Nanobody variants against a zincin-like metallopeptidase toxin domain

A methionine on a helix near the target's C-terminus marks the binding site, where it forms a hydrophobic patch with a phenylalanine, a leucine and an isoleucine. The target is a zincin-like metallopeptidase toxin domain-containing protein from Enterobacterales, and the binder is a 126-residue nanobody. All structures are computed rather than measured, as is each verdict on whether a mutation strengthens, weakens or maintains binding.

Target sequence: PKISSLMDYIGDGRRVSGHTGFLDGVRLSRSQINNIAKEMEKLGIKVIRKADKYLPPNARAAFDYGLRNIYLRKNATLYEVYHEVIHAKQFAKIGREAYEALGRLSREEHVLNEILKSKNLFNEAEIAHAIKYVEGLREKFMMGLIN

Starting nanobody sequence: QVQLVESGGGLVQPGGSLRLSCAASGFTFSSGRGYHLGWFRQAPGQGLEAVAAIFSITGSTYYADSVKGRFTISRDNSKNTLYLQMNSLRAEDTAVYYCAAILLAPGGGEKYQIYWGQGTLVTVSS

The two are predicted to dock like this:
Amino acid sequence: PKISSLMDYIGDGRRVSGHTGFLDGVRLSRSQINNIAKEMEKLGIKVIRKADKYLPPNARAAFDYGLRNIYLRKNATLYEVYHEVIHAKQFAKIGREAYEALGRLSREEHVLNEILKSKNLFNEAEIAHAIKYVEGLREKFMMGLIN
Amino acid sequence: QVQLVESGGGLVQPGGSLRLSCAASGFTFSSGRGYHLGWFRQAPGQGLEAVAAIFSITGSTYYADSVKGRFTISRDNSKNTLYLQMNSLRAEDTAVYYCAAILLAPGGGEKYQIYWGQGTLVTVSS
Repeated sequence: PKISSLMDYIGDGRRVSGHTGFLDGVRLSRSQINNIAKEMEKLGIKVIRKADKYLPPNARAAFDYGLRNIYLRKNATLYEVYHEVIHAKQFAKIGREAYEALGRLSREEHVLNEILKSKNLFNEAEIAHAIKYVEGLREKFMMGLIN
Repeated sequence: QVQLVESGGGLVQPGGSLRLSCAASGFTFSSGRGYHLGWFRQAPGQGLEAVAAIFSITGSTYYADSVKGRFTISRDNSKNTLYLQMNSLRAEDTAVYYCAAILLAPGGGEKYQIYWGQGTLVTVSS
């Protein structure tokens, strides 16, 4: 039931405000998430809904590439779901060995690149968060090299 | 074997410019292997500081706050060479500058191998 160390996730699990969803983003309907789940099953990936209790407080959503699961909180936004779907599609395309070898930073860089290609789907706060999230990962990576 | 050779260091007055180069061999910047490239520096009596980096997937860059707006990292894949353009140099930029290549391990996890150049001295003094 614990999140494995083989997990990529969107960071900063701060509580959402109001009824609009994380960062005032568009929340996906049950039907929309069901359609996404069907597409992910074609890739051998299961979508686990209402997974709030399985996620650490700092994760909004996650892709567990060890277990091939996407974990979504209740009321997940397009931004949160898109993030994990991009991870899952990359995993499915290149396979576990190549996906793991990229490392966390490179996998998250890929997600940012895809989000920026479709930035008209997201509001200003979501785009700023995506950029800042990866900027933080870059800094942490660079600091870790000089220990 | 992976080798990195820096050049372009020297003595320069404050406000001046230098361009550092790092010629890489033993792997290519255009290979399918995941990698990152970076510049680090060590001032006399100080620890190592990360200066700038290029991340392979997006080509995105990192800069330390102390050099933002003054330094530009770039690469030329055809020459397998990494560069650091340093403008508006200050005395506190005096350091030995090291090129680094961070190669992600084939087939394995979050592991990486880091290769360092020999270093090139930059002295910024009146």

Numbering is sequential along each chain and follows no antibody scheme. In the starting model, the binder's framework and CDR loops cover target F141, M142, L145 and I146, while CDR2 and CDR3 also reach a more polar target stretch from L102 to N113. Each variant is compared with the reference, the best design so far, which is initially the starting nanobody.

Bearing the A53→I mutation in CDR2, the nanobody is predicted to bind the target less strongly. The alanine rests against target M142, whereas the isoleucine variant cannot be placed reliably on the target. A larger, branched side chain may not fit so close to the methionine.

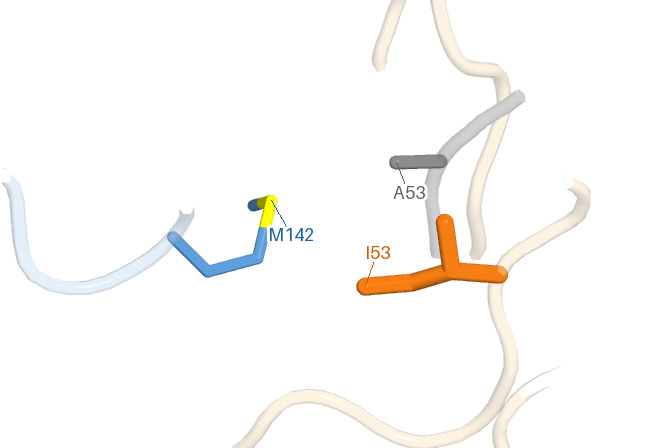
A53→I beside target M142, with the old side chain in gray, the new one in orange and the target in blue. The close-ups each come from a single predicted structure, whose polar contacts are dashed; the discussion ignores those that don't recur across predictions.

S60→W in CDR2 yields a binder expected to grip the target less firmly than the reference. The serine forms a hydrogen bond with target R138, and no dependable binding arrangement emerges with tryptophan. The bulky indole probably suits this polar spot less well than a small hydroxyl does.

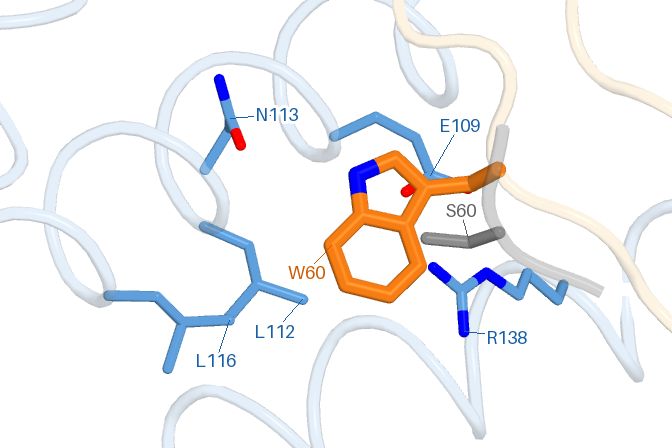
S60→W with target E109, N113 and R138.

If we introduce Y62→H in CDR2, the prediction is looser binding. The tyrosine lies against target E139 and M142, but the histidine variant's position is uncertain. A smaller, more polar ring plausibly covers the methionine less effectively.

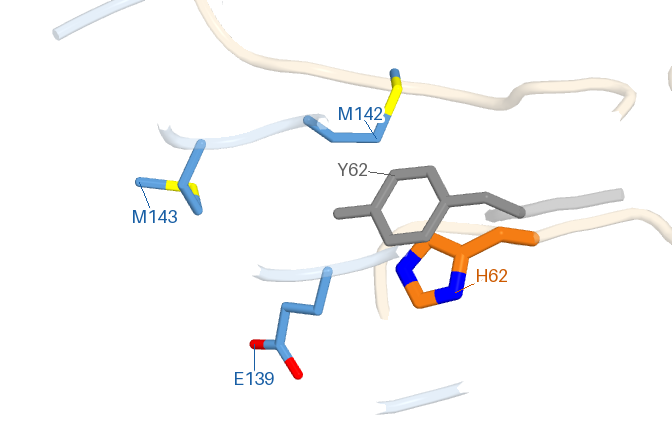
Y62→H with target E139, M142 and M143.

The I114→L variant, altered in CDR3, is judged about equivalent to the reference in computed binding and is not carried forward. Isoleucine packs against target L145, which leucine only grazes, and binder T58 loses its contact with target N113. The position appears to tolerate another aliphatic residue of the same size.

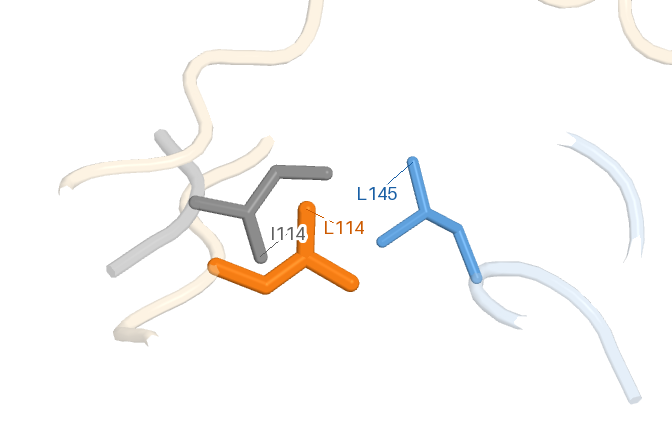
I114→L beside target L145.

With I114→R, the nanobody is expected to bind less strongly. The isoleucine's contact with target L145 gives way to a complex too uncertain to interpret. A long, charged side chain is presumably a poor partner for the target's leucine.

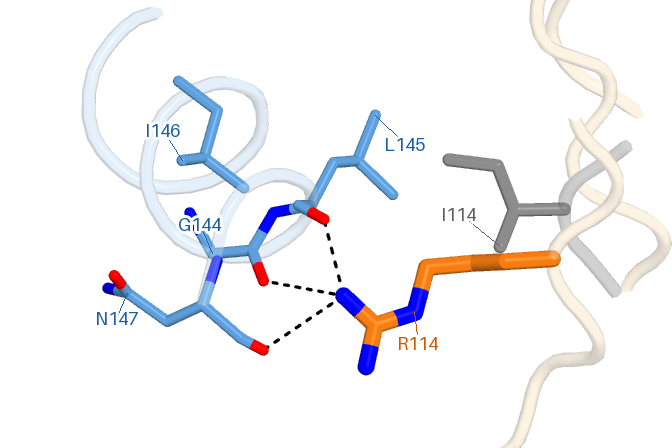
I114→R with target G144, L145, I146 and N147.

Y112→F in CDR3 gives a binder modelled to hold the target about as firmly as the reference, so tyrosine stays. Tyrosine contacts target F141 and L145, while phenylalanine retains only F141. This suggests that the hydroxyl contributes little as long as an aromatic ring meets the target's phenylalanine.

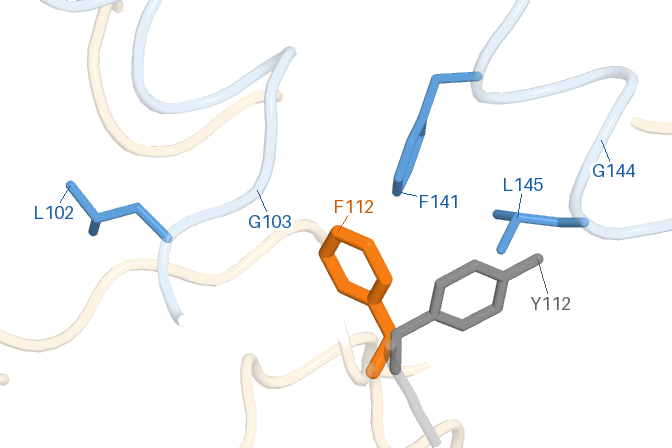
Y112→F with target F141, G144 and L145.

Introducing F55→V in CDR2 leads to looser predicted binding. The phenylalanine spans target L105, R138 and M142, linking the two helical segments of the site, and the valine variant finds no convincing placement. Valine is hydrophobic but probably too short to bridge the same space.

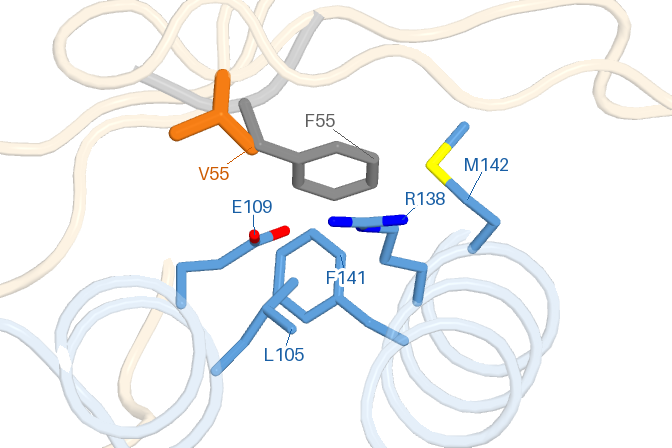
F55→V laid onto the reference pose, with target L105, R138, F141 and M142.

The F55→E variant is assessed against the reference, and its computed binding is worse. The ring's contacts with target L105, R138 and M142 have no trustworthy counterpart in the new model. Glutamate would put a charge on a largely nonpolar surface, a cost that the nearby arginine apparently does not offset.

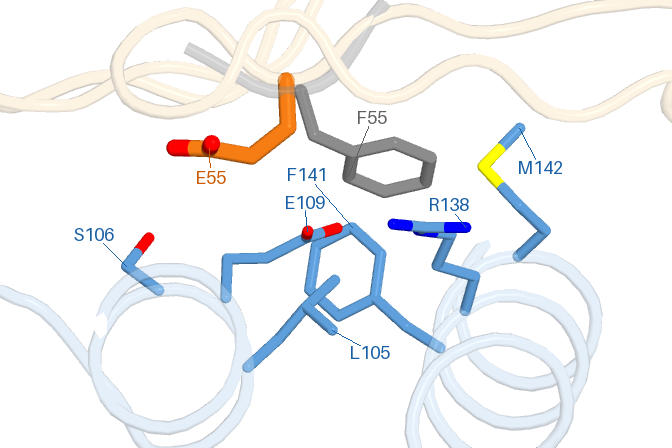
F55→E laid onto the reference pose, with target L105, E109, R138 and M142.

Carrying F55→D, the nanobody is predicted to bind less strongly. The ring that lies across target L105, R138 and M142 is again removed, and the binder's orientation is unresolved. Aspartate likely combines the drawbacks of short reach and a partly buried charge.

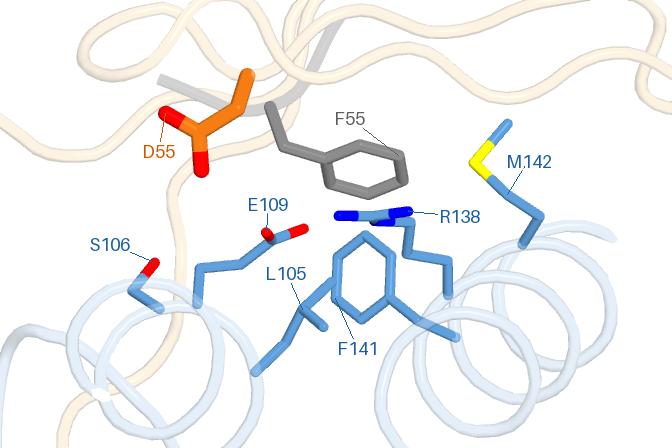
F55→D laid onto the reference pose, with target L105, E109, R138 and M142.

I114→W produces a binder whose modelled grip is less firm than that of the reference. Isoleucine sits against target L145, whereas the tryptophan variant has no well-defined bound structure. Given the leucine and arginine results, this position seems to favor moderate size as well as nonpolar character.

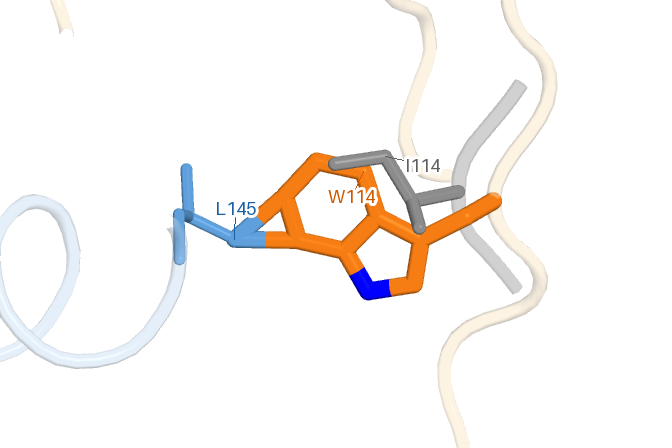
I114→W beside target L145.

If we introduce L104→K in CDR3, we see far tighter predicted binding, and this variant becomes the reference. Leucine contacts target L102, while lysine lies along target A101 and G103 and forms a hydrogen bond with the backbone of target E100. These residues lie around the end of a helix, where exposed carbonyl oxygens can welcome a positively charged amino group. That interaction may explain the gain, which comes even though binder F40 and Y112 lose their packing against target L145.

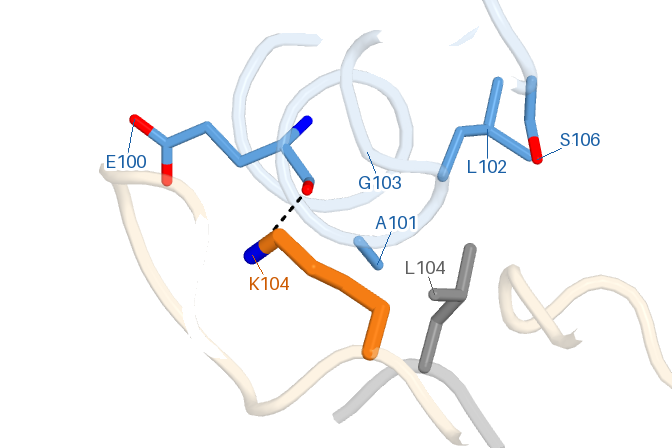
L104→K with target E100, A101, L102 and G103.

The T61→A variant, altered in CDR2, is judged roughly equal to the new reference in predicted binding and is not retained. Threonine only brushes target R138, and alanine makes no lasting contact, consistent with a peripheral role. Elsewhere, binder I57 gains contacts with target E109 and H110, binder A50 leaves target M142, and binder S60 loses the hydrogen bond it makes to target E109 in this reference. These shifts may roughly cancel.

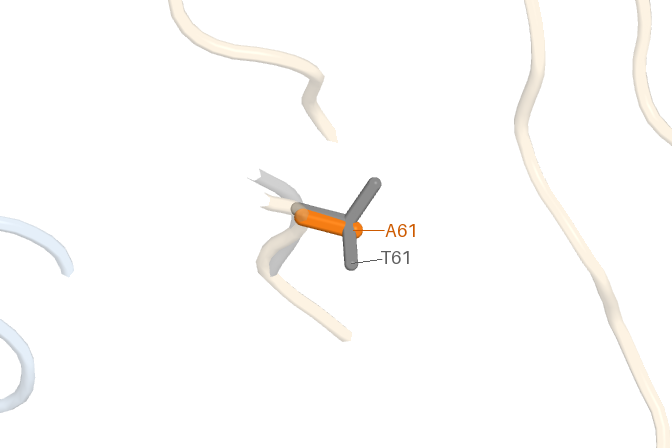
T61→A, with no target residue near enough to be drawn.

Bearing L103→R in CDR3, the nanobody is predicted to bind more strongly, and the mutation joins K104 in the reference. Neither leucine nor arginine contacts the target steadily. Binder H36 gains packing and a hydrogen bond with target S106, and binder I57 meets target E109. Meanwhile, binder A50, S60 and Y62 lose their respective contacts with target M142, E109 and E139. An indirect effect on the loops is possible, but the contacts do not clearly explain the gain.

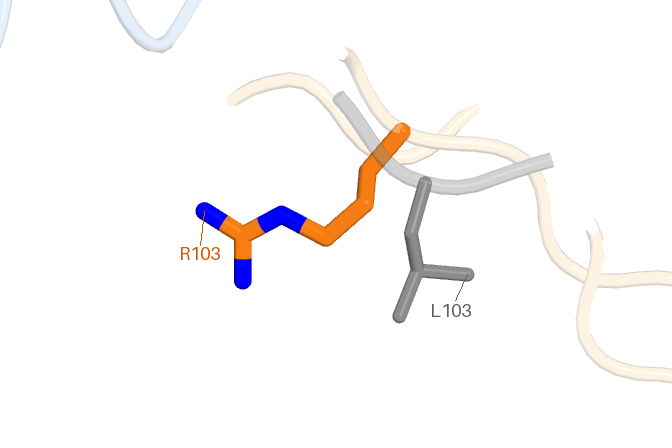
L103→R, with no target residue near enough to be drawn.

F55→S yields a binder expected to grip the target far less firmly. In the current reference, the phenylalanine touches target L105, E109, R138, F141 and M142, whereas the serine variant cannot be positioned with confidence. So small and polar a side chain would probably leave a gap in the middle of the interface.

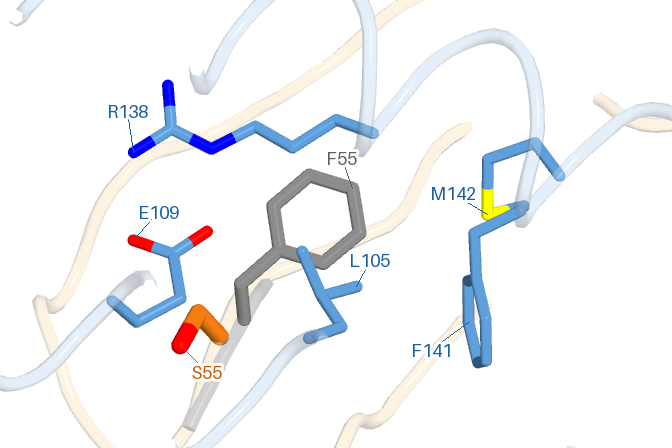
F55→S laid onto the reference pose, with target L105, E109, R138, F141 and M142.

Introducing R33→S in CDR1 brings tighter computed binding, and the reference now carries S33, R103 and K104. Arginine makes only glancing contact with target L102, and serine has no persistent partner. Binder I57 now packs against L102, binder A50 returns to target M142, and binder S60 regains its hydrogen bond to target E109, while binder H36 withdraws from target L105 and S106. Removing the long arginine may give CDR2 room to settle against the target.

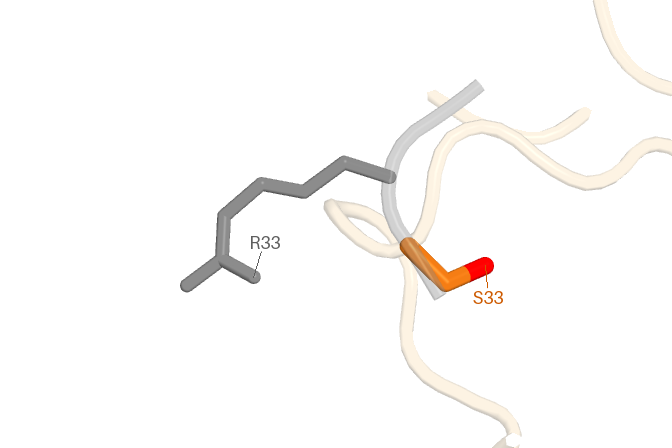
R33→S with the old binder laid onto the new pose and no target residue near enough to be drawn.

The F55→R variant is compared with this reference, and its predicted binding is far worse. Phenylalanine nestles among target L105, R138, F141 and M142. With arginine, the binder adopts a different pose, in which the new side chain contacts target G144 and forms a hydrogen bond with the backbone of target F141. The original site appears not to accommodate the charged group, and the new contacts seem a poor substitute for the ring's packing.

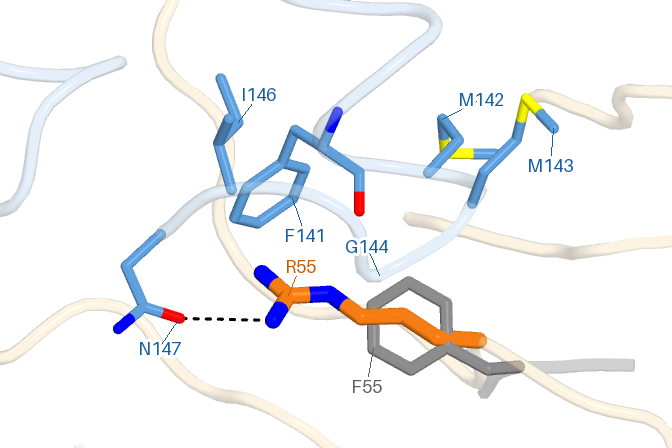
F55→R with the old binder laid onto the new pose, showing target F141, M142 and G144.

With S60→K, the nanobody is modelled to bind less strongly. Serine's hydrogen bond to target E109 is replaced by lysine packing against target R138, which brings like charges together. Binder F40 and A50 lose target M142, and binder L48 loses target I146. Binder H36 gains contacts with target L105 and S106, and binder I57 with target E109, but these apparently fail to compensate. As with tryptophan, a large residue here may disturb how the binder sits.

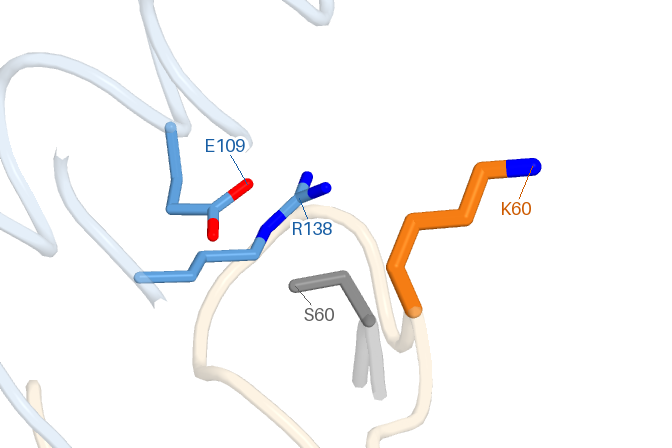
S60→K with target E109 and R138.

Y112→R gives a binder predicted to hold the target far less firmly than the reference. Tyrosine contacts target F141 and L145 in this reference, and arginine keeps both while adding target G144. Binder H36 gains contacts with target L105 and S106, but binder A50, I57 and S60 lose theirs with target M142, L102 and E109, respectively. Since phenylalanine is tolerated in the starting design, the likely problem is a charged group replacing an aromatic ring on the hydrophobic patch.

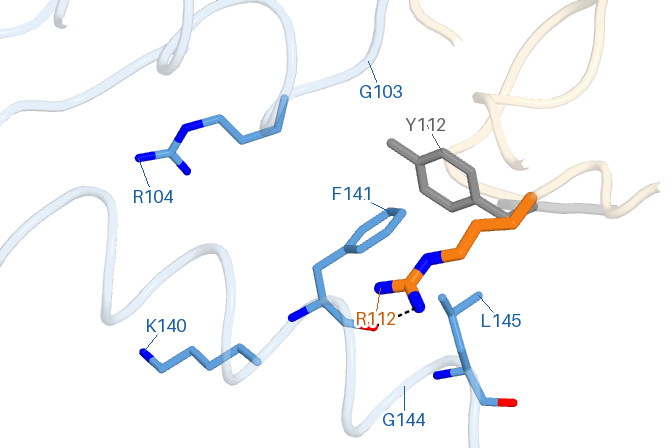
Y112→R with target F141, G144 and L145.

The best design overall combines R33→S, L103→R and L104→K. Its predicted binding is far better than that of the starting nanobody, and its interface is modelled with confidence.

Final nanobody sequence: QVQLVESGGGLVQPGGSLRLSCAASGFTFSSGSGYHLGWFRQAPGQGLEAVAAIFSITGSTYYADSVKGRFTISRDNSKNTLYLQMNSLRAEDTAVYYCAAIRKAPGGGEKYQIYWGQGTLVTVSS

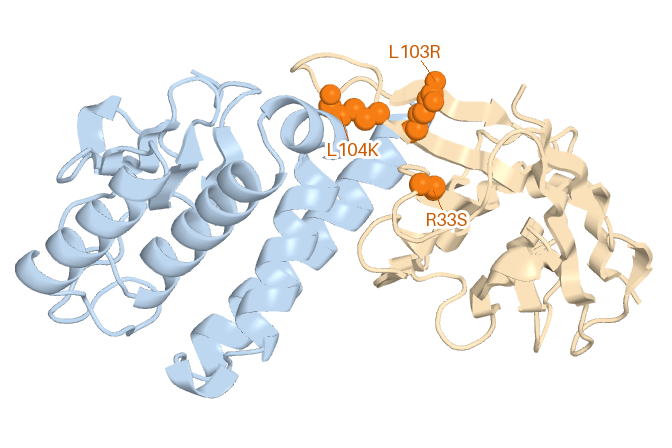
The final complex, with the target in pale blue, the binder in pale orange and the side chains from R33→S, L103→R and L104→K as orange spheres.

For this target, the predictions favor a binder that covers the hydrophobic patch with aromatic and aliphatic side chains. Binder F55 is central, lying across target L105, R138, F141 and M142, and every replacement tried lowers predicted binding. Beside target M142, the binder does better with a small alanine at 53 and a tyrosine at 62. It also benefits from an aromatic ring at 112 against target F141 and a medium-sized aliphatic residue at 114 near target L145. Framework residues F40, L48 and A50 complete the cover over target M142 and I146, although no variant tests them.

Around this core, the predictions favor well-placed polar groups: a lysine at binder position 104 that reaches the backbone of target E100, and a small serine at 60 that bonds to target E109. Binder E110, also untested, adds a salt bridge to target R107 and a hydrogen bond to the backbone of target R104. Serine at 33 and arginine at 103 are preferred in the binder, apparently for indirect reasons. The binder changes to avoid, by these predictions, are small or charged residues at 55, arginine at 112 or 114, histidine at 62, and added bulk at 53, 60 or 114.